# Nanobody substitutions at the surface of a Pseudomonas glutaredoxin

Target sequence, glutaredoxin from Pseudomonas: MKITLVKKVLADGQDCAKCKDVQRLLERGGHLQRIDRVMVADERNPASAGWMVAQHYGVDTAPFFVVRHDDGSEQVYTVFHEFLHQVLEAQ

Starting binder sequence, a nanobody (VHH): QLQLVESGGGLVQAGGSLRLSCTASGSTDSMGWFRQGPGKEREFVAYIRISDGYTYYADSVKGRFTISRDNAKNTLYLQMNSLKSEDTAVYYCAALVTGKLPWLVWGKGTRVTVSS

Structure prediction before any mutation:
């Protein structure tokens, strides 16, 4: 299983507020190591990789997660609580 | 390994037209055109999603440029009409591949010069 976090960087160079909150929650829960790749949609640089990923999945919010399973199936999570419960805490 | 090869760049007079091509060596999930003008950062031009053909354009080129794709040839096109001096740039093809992890592949670029 591979997990990509896509986050947004605002025009002032800061992560978006929701992105900061999600980052903090991942750190506090000890989950940050579960993220295999971070991609950035940068408001100052429309050539940023996160922008193309967001367009590809038809997602207009940040942050979001793309979960790719070994069988090739994938899910997109735009709600952190659902991602946390269904992916990180699932056993 | 996926490779992207651009062609079709050159010198053209303002008001003229040019068509860029980008051939991919394998499957892609989305593709786009980006450009970098003199003294500027690389900027988005046009995007196409392969699965359904959805397109999106930067405001600066909307109505003048058309992105399209020939799926049989794995080739991306950018038709550029009503060219302006501000369109002078190196044009880069980019492709999103979503294998186990999503990643972005870039071409080497092709230069377009628009003379007044």
């Amino acid at each position: 299983m591979k997990i990509t976090l896509v986050k947004k960087v605002l025009a002032d160079g800061q992560d978006c507020a929701k992105c900061k909150d999600v980052q903090r929650l991942l750190e506090r829960g000890g989950h940050l190591q579960r993220i295999d790749r971070v991609m950035v949609a940068d408001e100052r640089n429309p050539a940023s990789a996160g922008w193309m990923v967001a367009q590809h999945y038809g997602v207009d919010t940040a942050p979001f997660f793309v979960v790719r399973h070994d069988d090739g199936s994938e899910q997109v999570y735009t709600v952190f609580h659902e991602f946390l419960h269904q992916v990180l805490e699932a056993q | 390994q996926l490779q992207l090869v651009e062609s079709g760049g050159g010198l053209v007079q303002a008001g003229g037209s040019l068509r860029l091509s980008c051939t991919a060596s394998g499957s892609t999930d989305s593709m786009g055109w980006f450009r970098q003008g003199p003294g500027k950062e690389r900027e988005f031009v046009a995007y196409i999603r392969i699965s359904d053909g959805y397109t999106y354009y930067a405001d600066s080129v909307k109505g003048r440029f058309t992105i399209s794709r020939d799926n049989a040839k794995n080739t991306l096109y950018l038709q550029m009409n009503s060219l302006k001096s501000e369109d002078t740039a190196v044009y880069y093809c980019a492709a999103l591949v979503t294998g186990k992890l999503p990643w972005l592949v870039w071409g080497k670029g092709t230069r377009v010069t628009v003379s007044s």

The site includes a target helix bearing Ala49, Trp51, Met52, Val53, Gln55, His56 and Tyr57, and the preceding loop with Pro46 and Ala47. Beside these, target strands present Lys2, Thr4, Arg37, Met39 and Arg68, with Asp36 in an adjoining loop. Numbering is sequential along each chain and follows no antibody scheme.

All structures and outcomes described here are computed predictions, and none comes from an experiment. Each design is made from, and compared with, the parent sequence, meaning the best one up to that point. Substitutions are always in the binder.

## The first binding loop and target His56

Changing aspartate 29 to leucine reduces predicted binding. Asp29 rests against target His56 in the parent, whereas the leucine design cannot be placed on the target with confidence. A polar side chain may suit this spot better than a hydrophobic one, but there are no new contacts to test that inference.

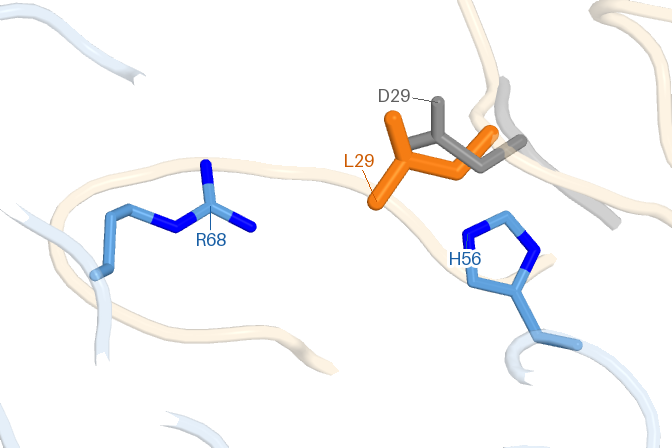
Aspartate 29 to leucine near target His56 and Arg68, with the old side chain in gray, the new one in orange and target residues in blue. Dashes in these pictures mark polar contacts in a single prediction; only those that persist from model to model count as bonds in the text.

With serine 30 changed to histidine, the modelled interaction gets much weaker. Ser30 forms a hydrogen bond to target His56, and no reliable complex is predicted after the substitution. The larger ring probably cannot fit where the short hydroxyl side chain makes its bond. The starting sequence remains the parent.

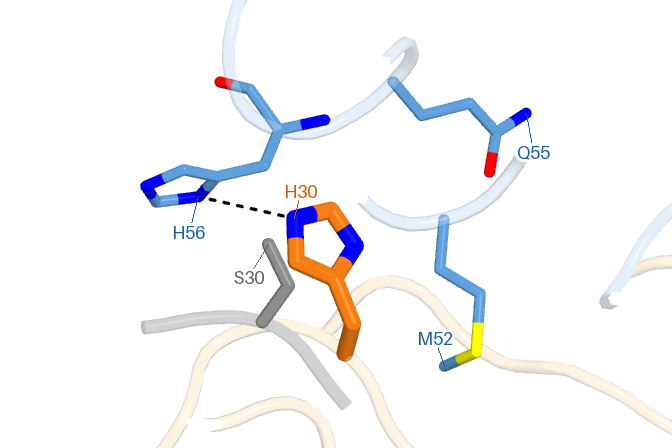
Serine 30 to histidine, with target Met52, Gln55 and His56.

## The third binding loop and the binder's sheet face

Lysine 100 to proline greatly improves predicted binding, and this design becomes the parent sequence. Both residues only graze target Lys2 and Arg68. Nearby, binder Thr98 gains contact with target Tyr57, while the backbone of binder Gly99 loses its hydrogen bond to target Arg68. Proline restricts backbone rotation and may hold the loop in a suitable shape; removing a positive charge near basic target residues may also help.

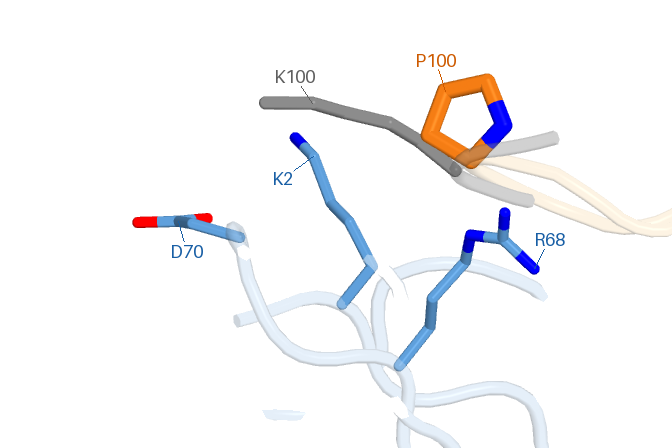
Lysine 100 to proline, with target Lys2, Arg68 and Asp70.

Combining threonine 98 to tyrosine with proline 100 to tyrosine sharply reduces predicted binding. In the parent, Thr98 lies against target His56 and Tyr57, and Pro100 sits at the fringe of target Lys2 and Arg68. The new design has no dependable placement. Crowding by the aromatic rings and loss of proline's rigidity are both plausible causes.

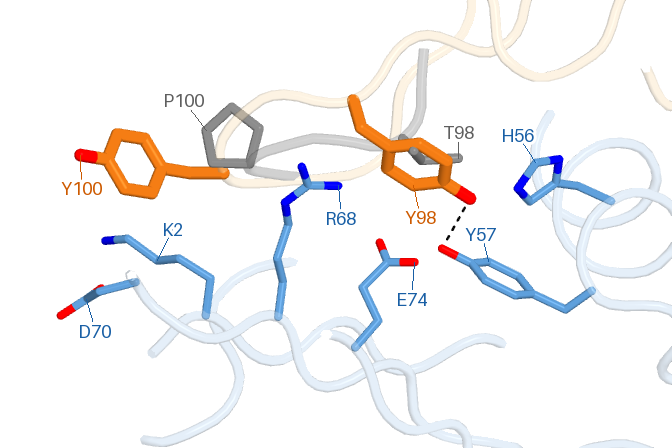
Threonine 98 to tyrosine and proline 100 to tyrosine, with target Lys2, His56, Tyr57 and Arg68.

Glycine 32 to arginine, together with leucine 96 to glycine, makes the modelled interaction far weaker. Leu96 covers Met52, Val53 and His56 on the target helix, and Gly32 lies just within reach of Met52. The resulting complex is too uncertain to describe. The substitutions remove a hydrophobic side chain and introduce a long, charged one beside the same patch, and either could be costly.

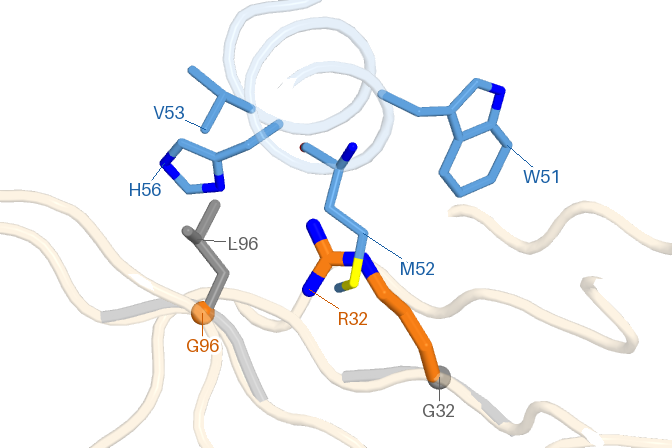
Leucine 96 to glycine and glycine 32 to arginine, laid onto the parent's pose, with target Trp51, Met52, Val53 and His56.

When aspartate 29 goes to glutamate and tyrosine 56 to arginine, predicted binding is reduced. Glu29 leans on target His56, which Asp29 only skims in this parent. Binder residue 56 exchanges packing against target Trp51 for packing and a hydrogen bond with target Gln55. Binder Gly99 regains its backbone bond to target Arg68, but binder Thr98 comes away from target His56 and Tyr57. The added polar bonds may not repay the lost packing against aromatic rings.

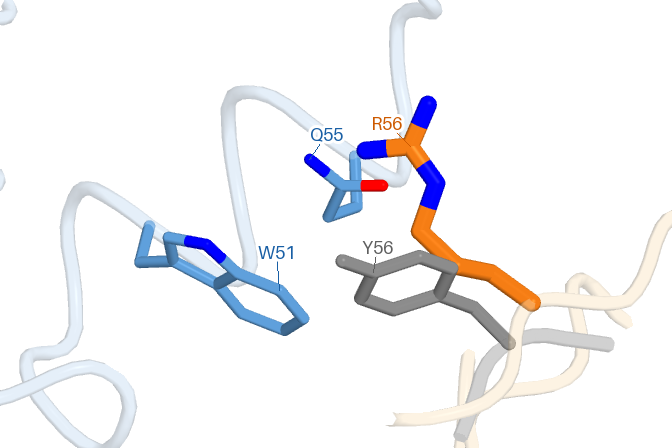
Tyrosine 56 to arginine, with target Trp51 and Gln55.

The design carrying aspartate 29 to serine and leucine 104 to phenylalanine shows a large drop in predicted binding. In the parent, Asp29 is marginal to target His56, while Leu104 fits against target Ala49 and Met52. No trustworthy arrangement emerges for the new design. A rigid ring may fit poorly in the leucine's place, although the serine could also contribute.

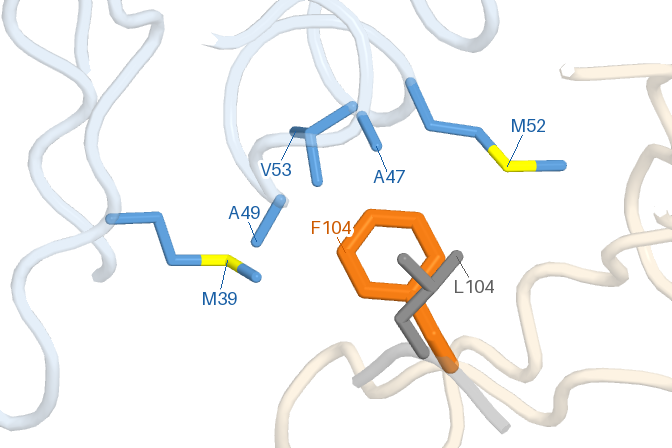
Leucine 104 to phenylalanine, with target Met39, Ala47, Ala49, Met52 and Val53.

With tyrosine 54 to aspartate and glycine 99 to serine, the modelled interaction gets stronger, and both substitutions enter the parent sequence. Residue 54 makes no persistent target contact in either form. Ser99 hydrogen-bonds to target Arg68, which Gly99 only brushes. Elsewhere, binder Phe34 loses its packing against target Met52, as do binder Phe44 and Tyr56 against target Trp51. The new bond is a plausible source of the gain, but its effect cannot be separated from that of Asp54.

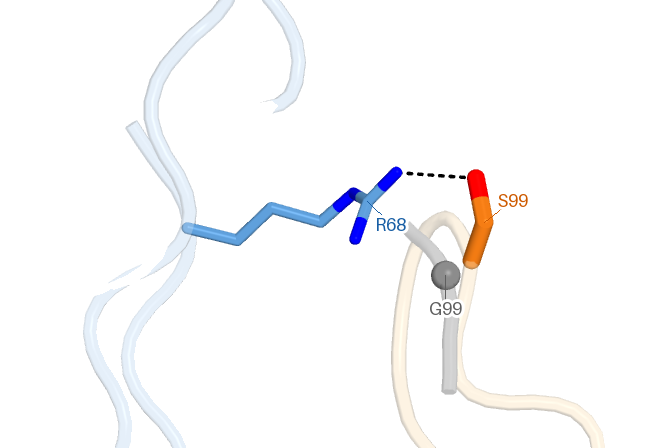
Glycine 99 to serine, with target Arg68.

Alanine 95 to glycine leaves predicted binding essentially unchanged. Ala95 only just reaches target Met52, and Gly95 has no lasting contact with the target, so the methyl group appears to contribute little. The parent keeps alanine.

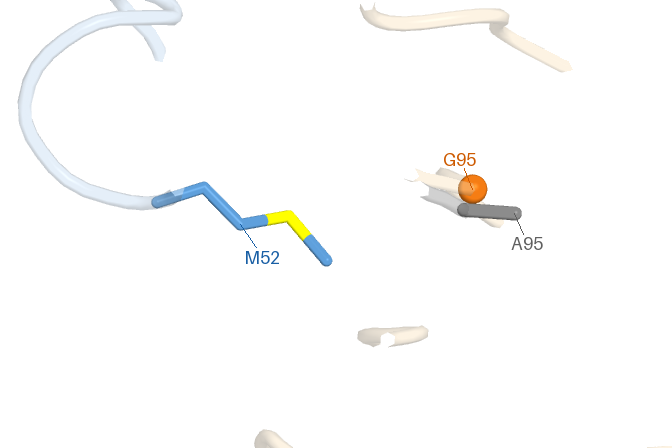
Alanine 95 to glycine, with target Met52.

## Along the target helix

Pairing tyrosine 56 to arginine with leucine 104 to lysine greatly reduces predicted binding. Tyr56 packs against target Gln55 in this parent, a contact that Arg56 scarcely maintains. Lys104 still lies on target Ala49 and Met52 and adds a hydrogen bond to the backbone of target Ala47, but binder Tyr47 loses its contact with Met52. A charge on this nonpolar patch may cost more than the bond returns, and the looser contact at position 56 may add to the loss.

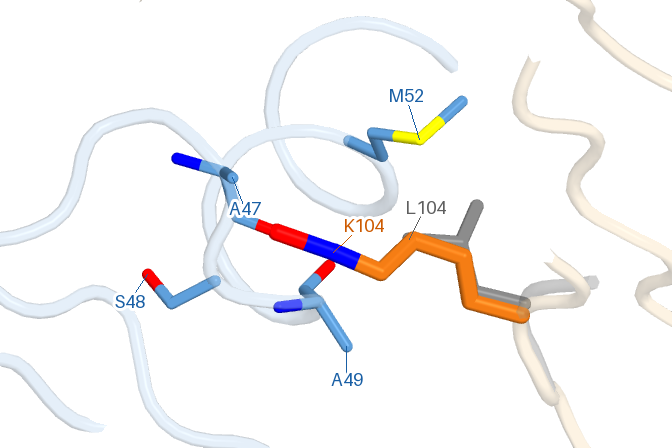
Leucine 104 to lysine, with target Ala47, Ser48, Ala49 and Met52.

Aspartate 29 to tyrosine plus tyrosine 47 to serine gives a much weaker modelled interaction. Tyr29 makes fuller contact with target His56 than Asp29 does. Tyr47, however, spans target Met52 and Gln55 and bonds to the His56 backbone, whereas Ser47 offers only a hydrogen bond to Gln55. Binder Phe34 gains contact with Met52, and binder Trp106 leaves target Ala47. Losing the ring at position 47 is a likely cause, though it is not tested alone.

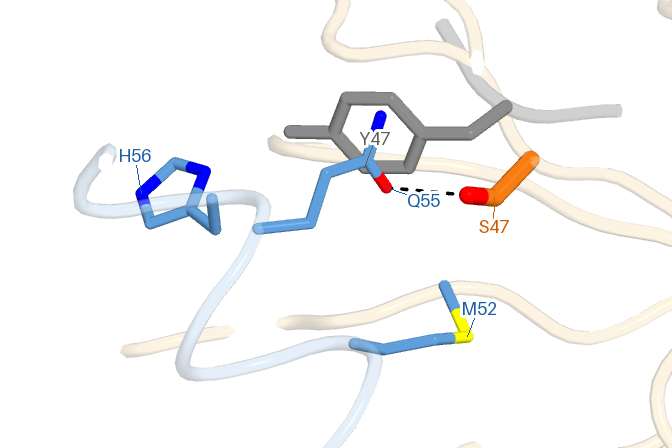
Tyrosine 47 to serine, with target Met52, Gln55 and His56.

## The target strands and the adjacent helix face

Changing aspartate 29 to histidine and serine 99 to tryptophan lowers predicted binding substantially. The parent has a glancing contact from Asp29 to target His56 and a hydrogen bond from Ser99 to target Arg68; the new design's position on the target is unresolved. Tryptophan removes the bonding hydroxyl and adds considerable bulk, which may explain part of the loss.

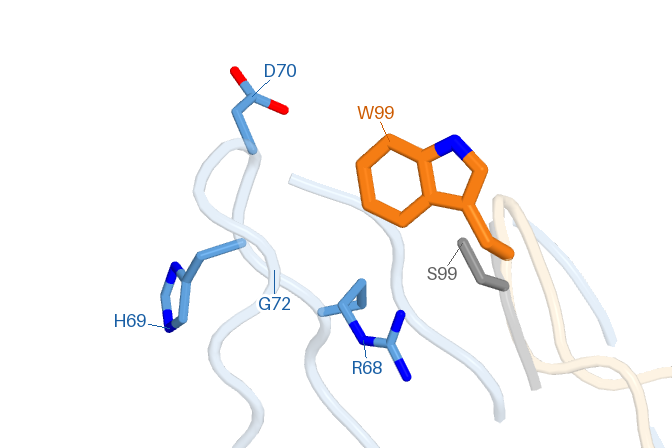
Serine 99 to tryptophan, with target Arg68, His69, Asp70 and Gly72.

Proline 100 to glutamate makes the modelled interaction much weaker. Pro100 hardly meets the target, whereas Glu100 packs against target Lys2 and forms a salt bridge with it. Binder Phe34, Phe44 and Tyr47 also gain contacts on the target helix, but binder Ser99 loses its bond to target Arg68. Proline thus outperforms both a positive and a negative residue, suggesting that loop shape matters more here than charge pairing.

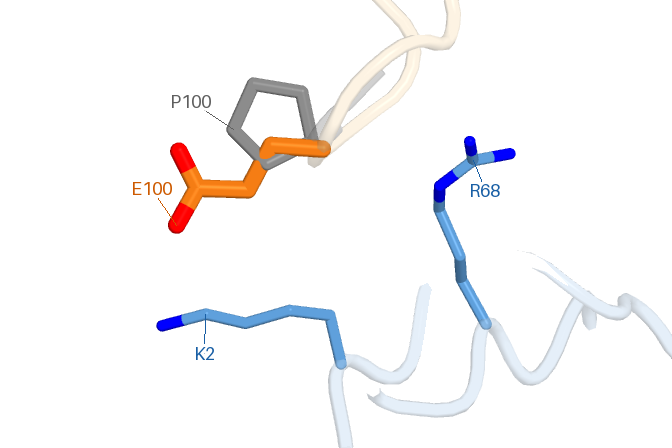
Proline 100 to glutamate, with target Lys2 and Arg68.

For tyrosine 47 to phenylalanine with proline 102 to serine, predicted binding is greatly reduced. Phe47 lies against target Met52, Gln55 and His56 but lacks tyrosine's hydrogen bond to the His56 backbone. Ser102 keeps proline's backbone bond to target Arg37 and its contact with target Met39, yet no longer covers target Thr4. The bond to target Arg68 passes from binder Ser99 to the Thr98 backbone. Either the missing hydroxyl or the missing proline ring could be responsible.

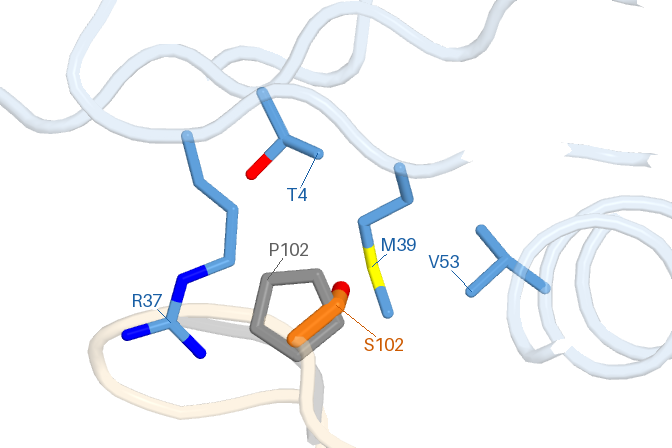
Proline 102 to serine, with target Thr4, Arg37, Met39 and Val53.

Leucine 101 to methionine and leucine 104 to tryptophan together weaken the modelled interaction severely. Each position retains its target partners: Lys2, Asp36 and Arg37 for residue 101, and Ala49 and Met52 for residue 104. However, binder Arg42 leaves target Ala47, binder Ser99 loses its bond to target Arg68, and binder Pro102 shifts from target Met39 to Val53. The longer or bulkier side chains may push their neighbours out of place.

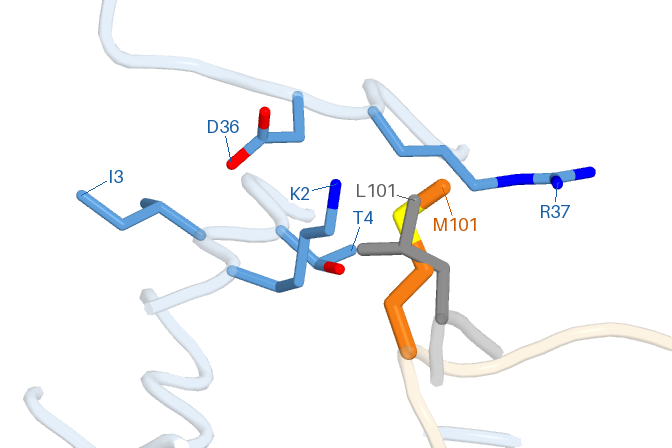
Leucine 101 to methionine, with target Lys2, Ile3, Thr4, Asp36 and Arg37.

Threonine 98 to valine, combined with tryptophan 103 to glutamine, improves predicted binding, and both are carried into the parent sequence. Val98 sits against target His56 and Tyr57, as Thr98 does. Trp103 skims target Arg37 and Met39, and Gln103 skims only Arg37. These contacts do not explain the gain. A methyl in place of a hydroxyl may suit the target rings, or glutamine may suit a peripheral position better than tryptophan.

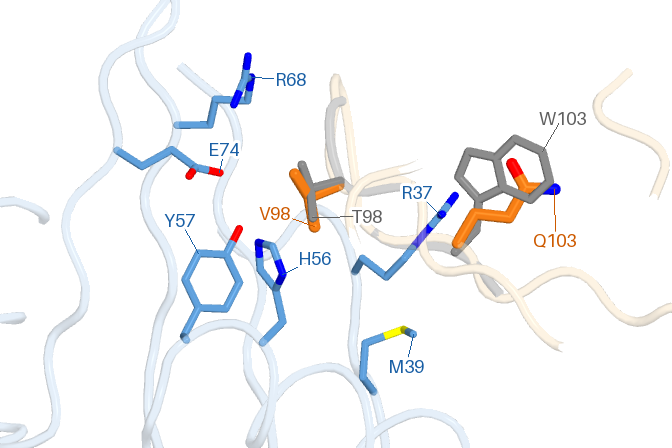
Threonine 98 to valine and tryptophan 103 to glutamine, with target Arg37, Met39, His56 and Tyr57.

With leucine 96 to threonine and glutamine 103 to serine, predicted binding falls steeply. Leu96 presses against target Met52, Val53 and His56, while the shorter Thr96 only grazes Met52 and Val53. Residue 103 stays peripheral, near target Arg37, and binder Pro102 gains contact with Val53. Lost hydrophobic packing at position 96 is the likelier explanation, consistent with the earlier glycine design, although neither isolates it.

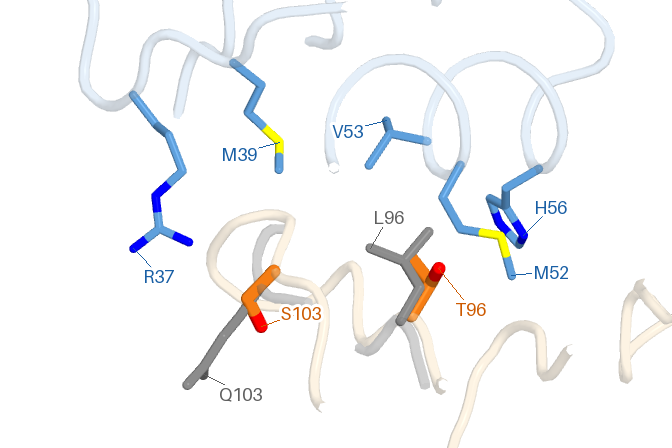
Leucine 96 to threonine and glutamine 103 to serine, with target Arg37, Met39, Met52, Val53 and His56.

Isoleucine 50 to valine with glutamine 103 to glutamate leaves the modelled interaction about as strong as before. Neither residue at position 50 engages the target consistently. Glu103, like Gln103, only brushes target Arg37 and forms no salt bridge, which may be why the added charge brings no evident benefit. The parent sequence is retained.

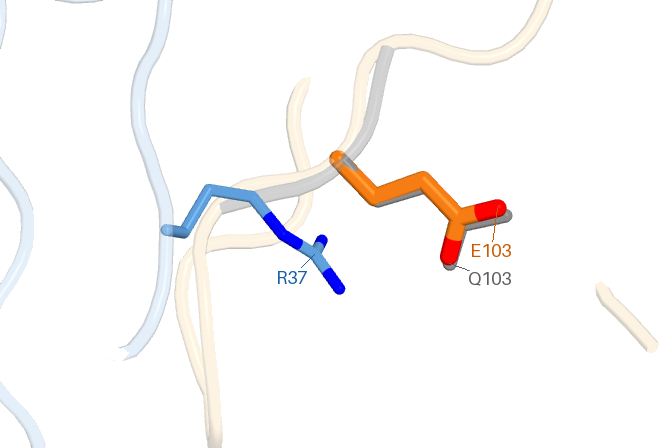
Glutamine 103 to glutamate, with target Arg37.

## The interface as a whole

The best design overall carries tyrosine 54 to aspartate, threonine 98 to valine, glycine 99 to serine, lysine 100 to proline and tryptophan 103 to glutamine. Its predicted binding is much stronger than that of the starting sequence, and its interface is modelled with confidence.

Final binder sequence: QLQLVESGGGLVQAGGSLRLSCTASGSTDSMGWFRQGPGKEREFVAYIRISDGDTYYADSVKGRFTISRDNAKNTLYLQMNSLKSEDTAVYYCAALVVSPLPQLVWGKGTRVTVSS

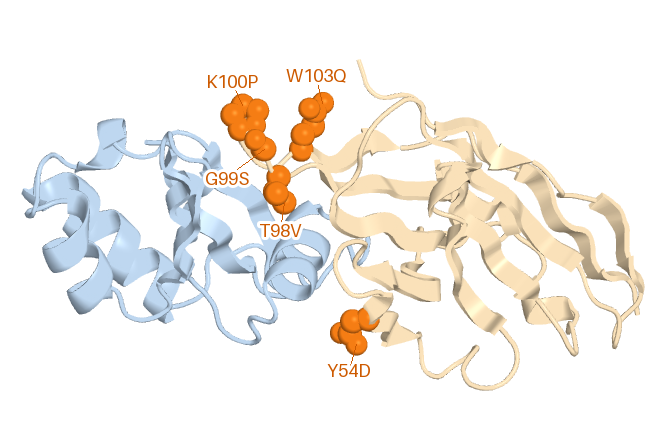
The whole final complex, with the target in pale blue, the binder in pale orange and side chains that differ from the start as orange spheres.

On the target helix, the predictions favor medium-sized aliphatic side chains: binder Leu96 on Met52, Val53 and His56, binder Val98 on His56 and Tyr57, and binder Leu104 on Ala49 and Met52. Binder Tyr47 and Tyr56 add aromatic packing around target Gln55. Binder Ser30 hydrogen-bonds to target His56, and binder Arg49 to the helix backbone. Binder Phe34, Arg42 and Trp106 surround target Ala47.

Over the target strands, the predictions favor a binder loop with a small polar residue at 99, proline at 100, leucine at 101 and proline at 102. Ser99 bonds to target Arg68, Leu101 lies along target Lys2, Asp36 and Arg37, and Pro102 covers target Thr4 and Met39 while its backbone bonds to Arg37.

Single substitutions support Asp29 over leucine, Ser30 over histidine, and Pro100 over lysine or glutamate. Paired substitutions argue, less directly, against shortening Leu96, trimming Tyr47, placing arginine at binder position 56, adding large rings at 98 or 99, or introducing bulk or charge at 104. Overall, the predictions favor preserving close packing and loop shape over gaining a hydrogen bond or salt bridge at their expense.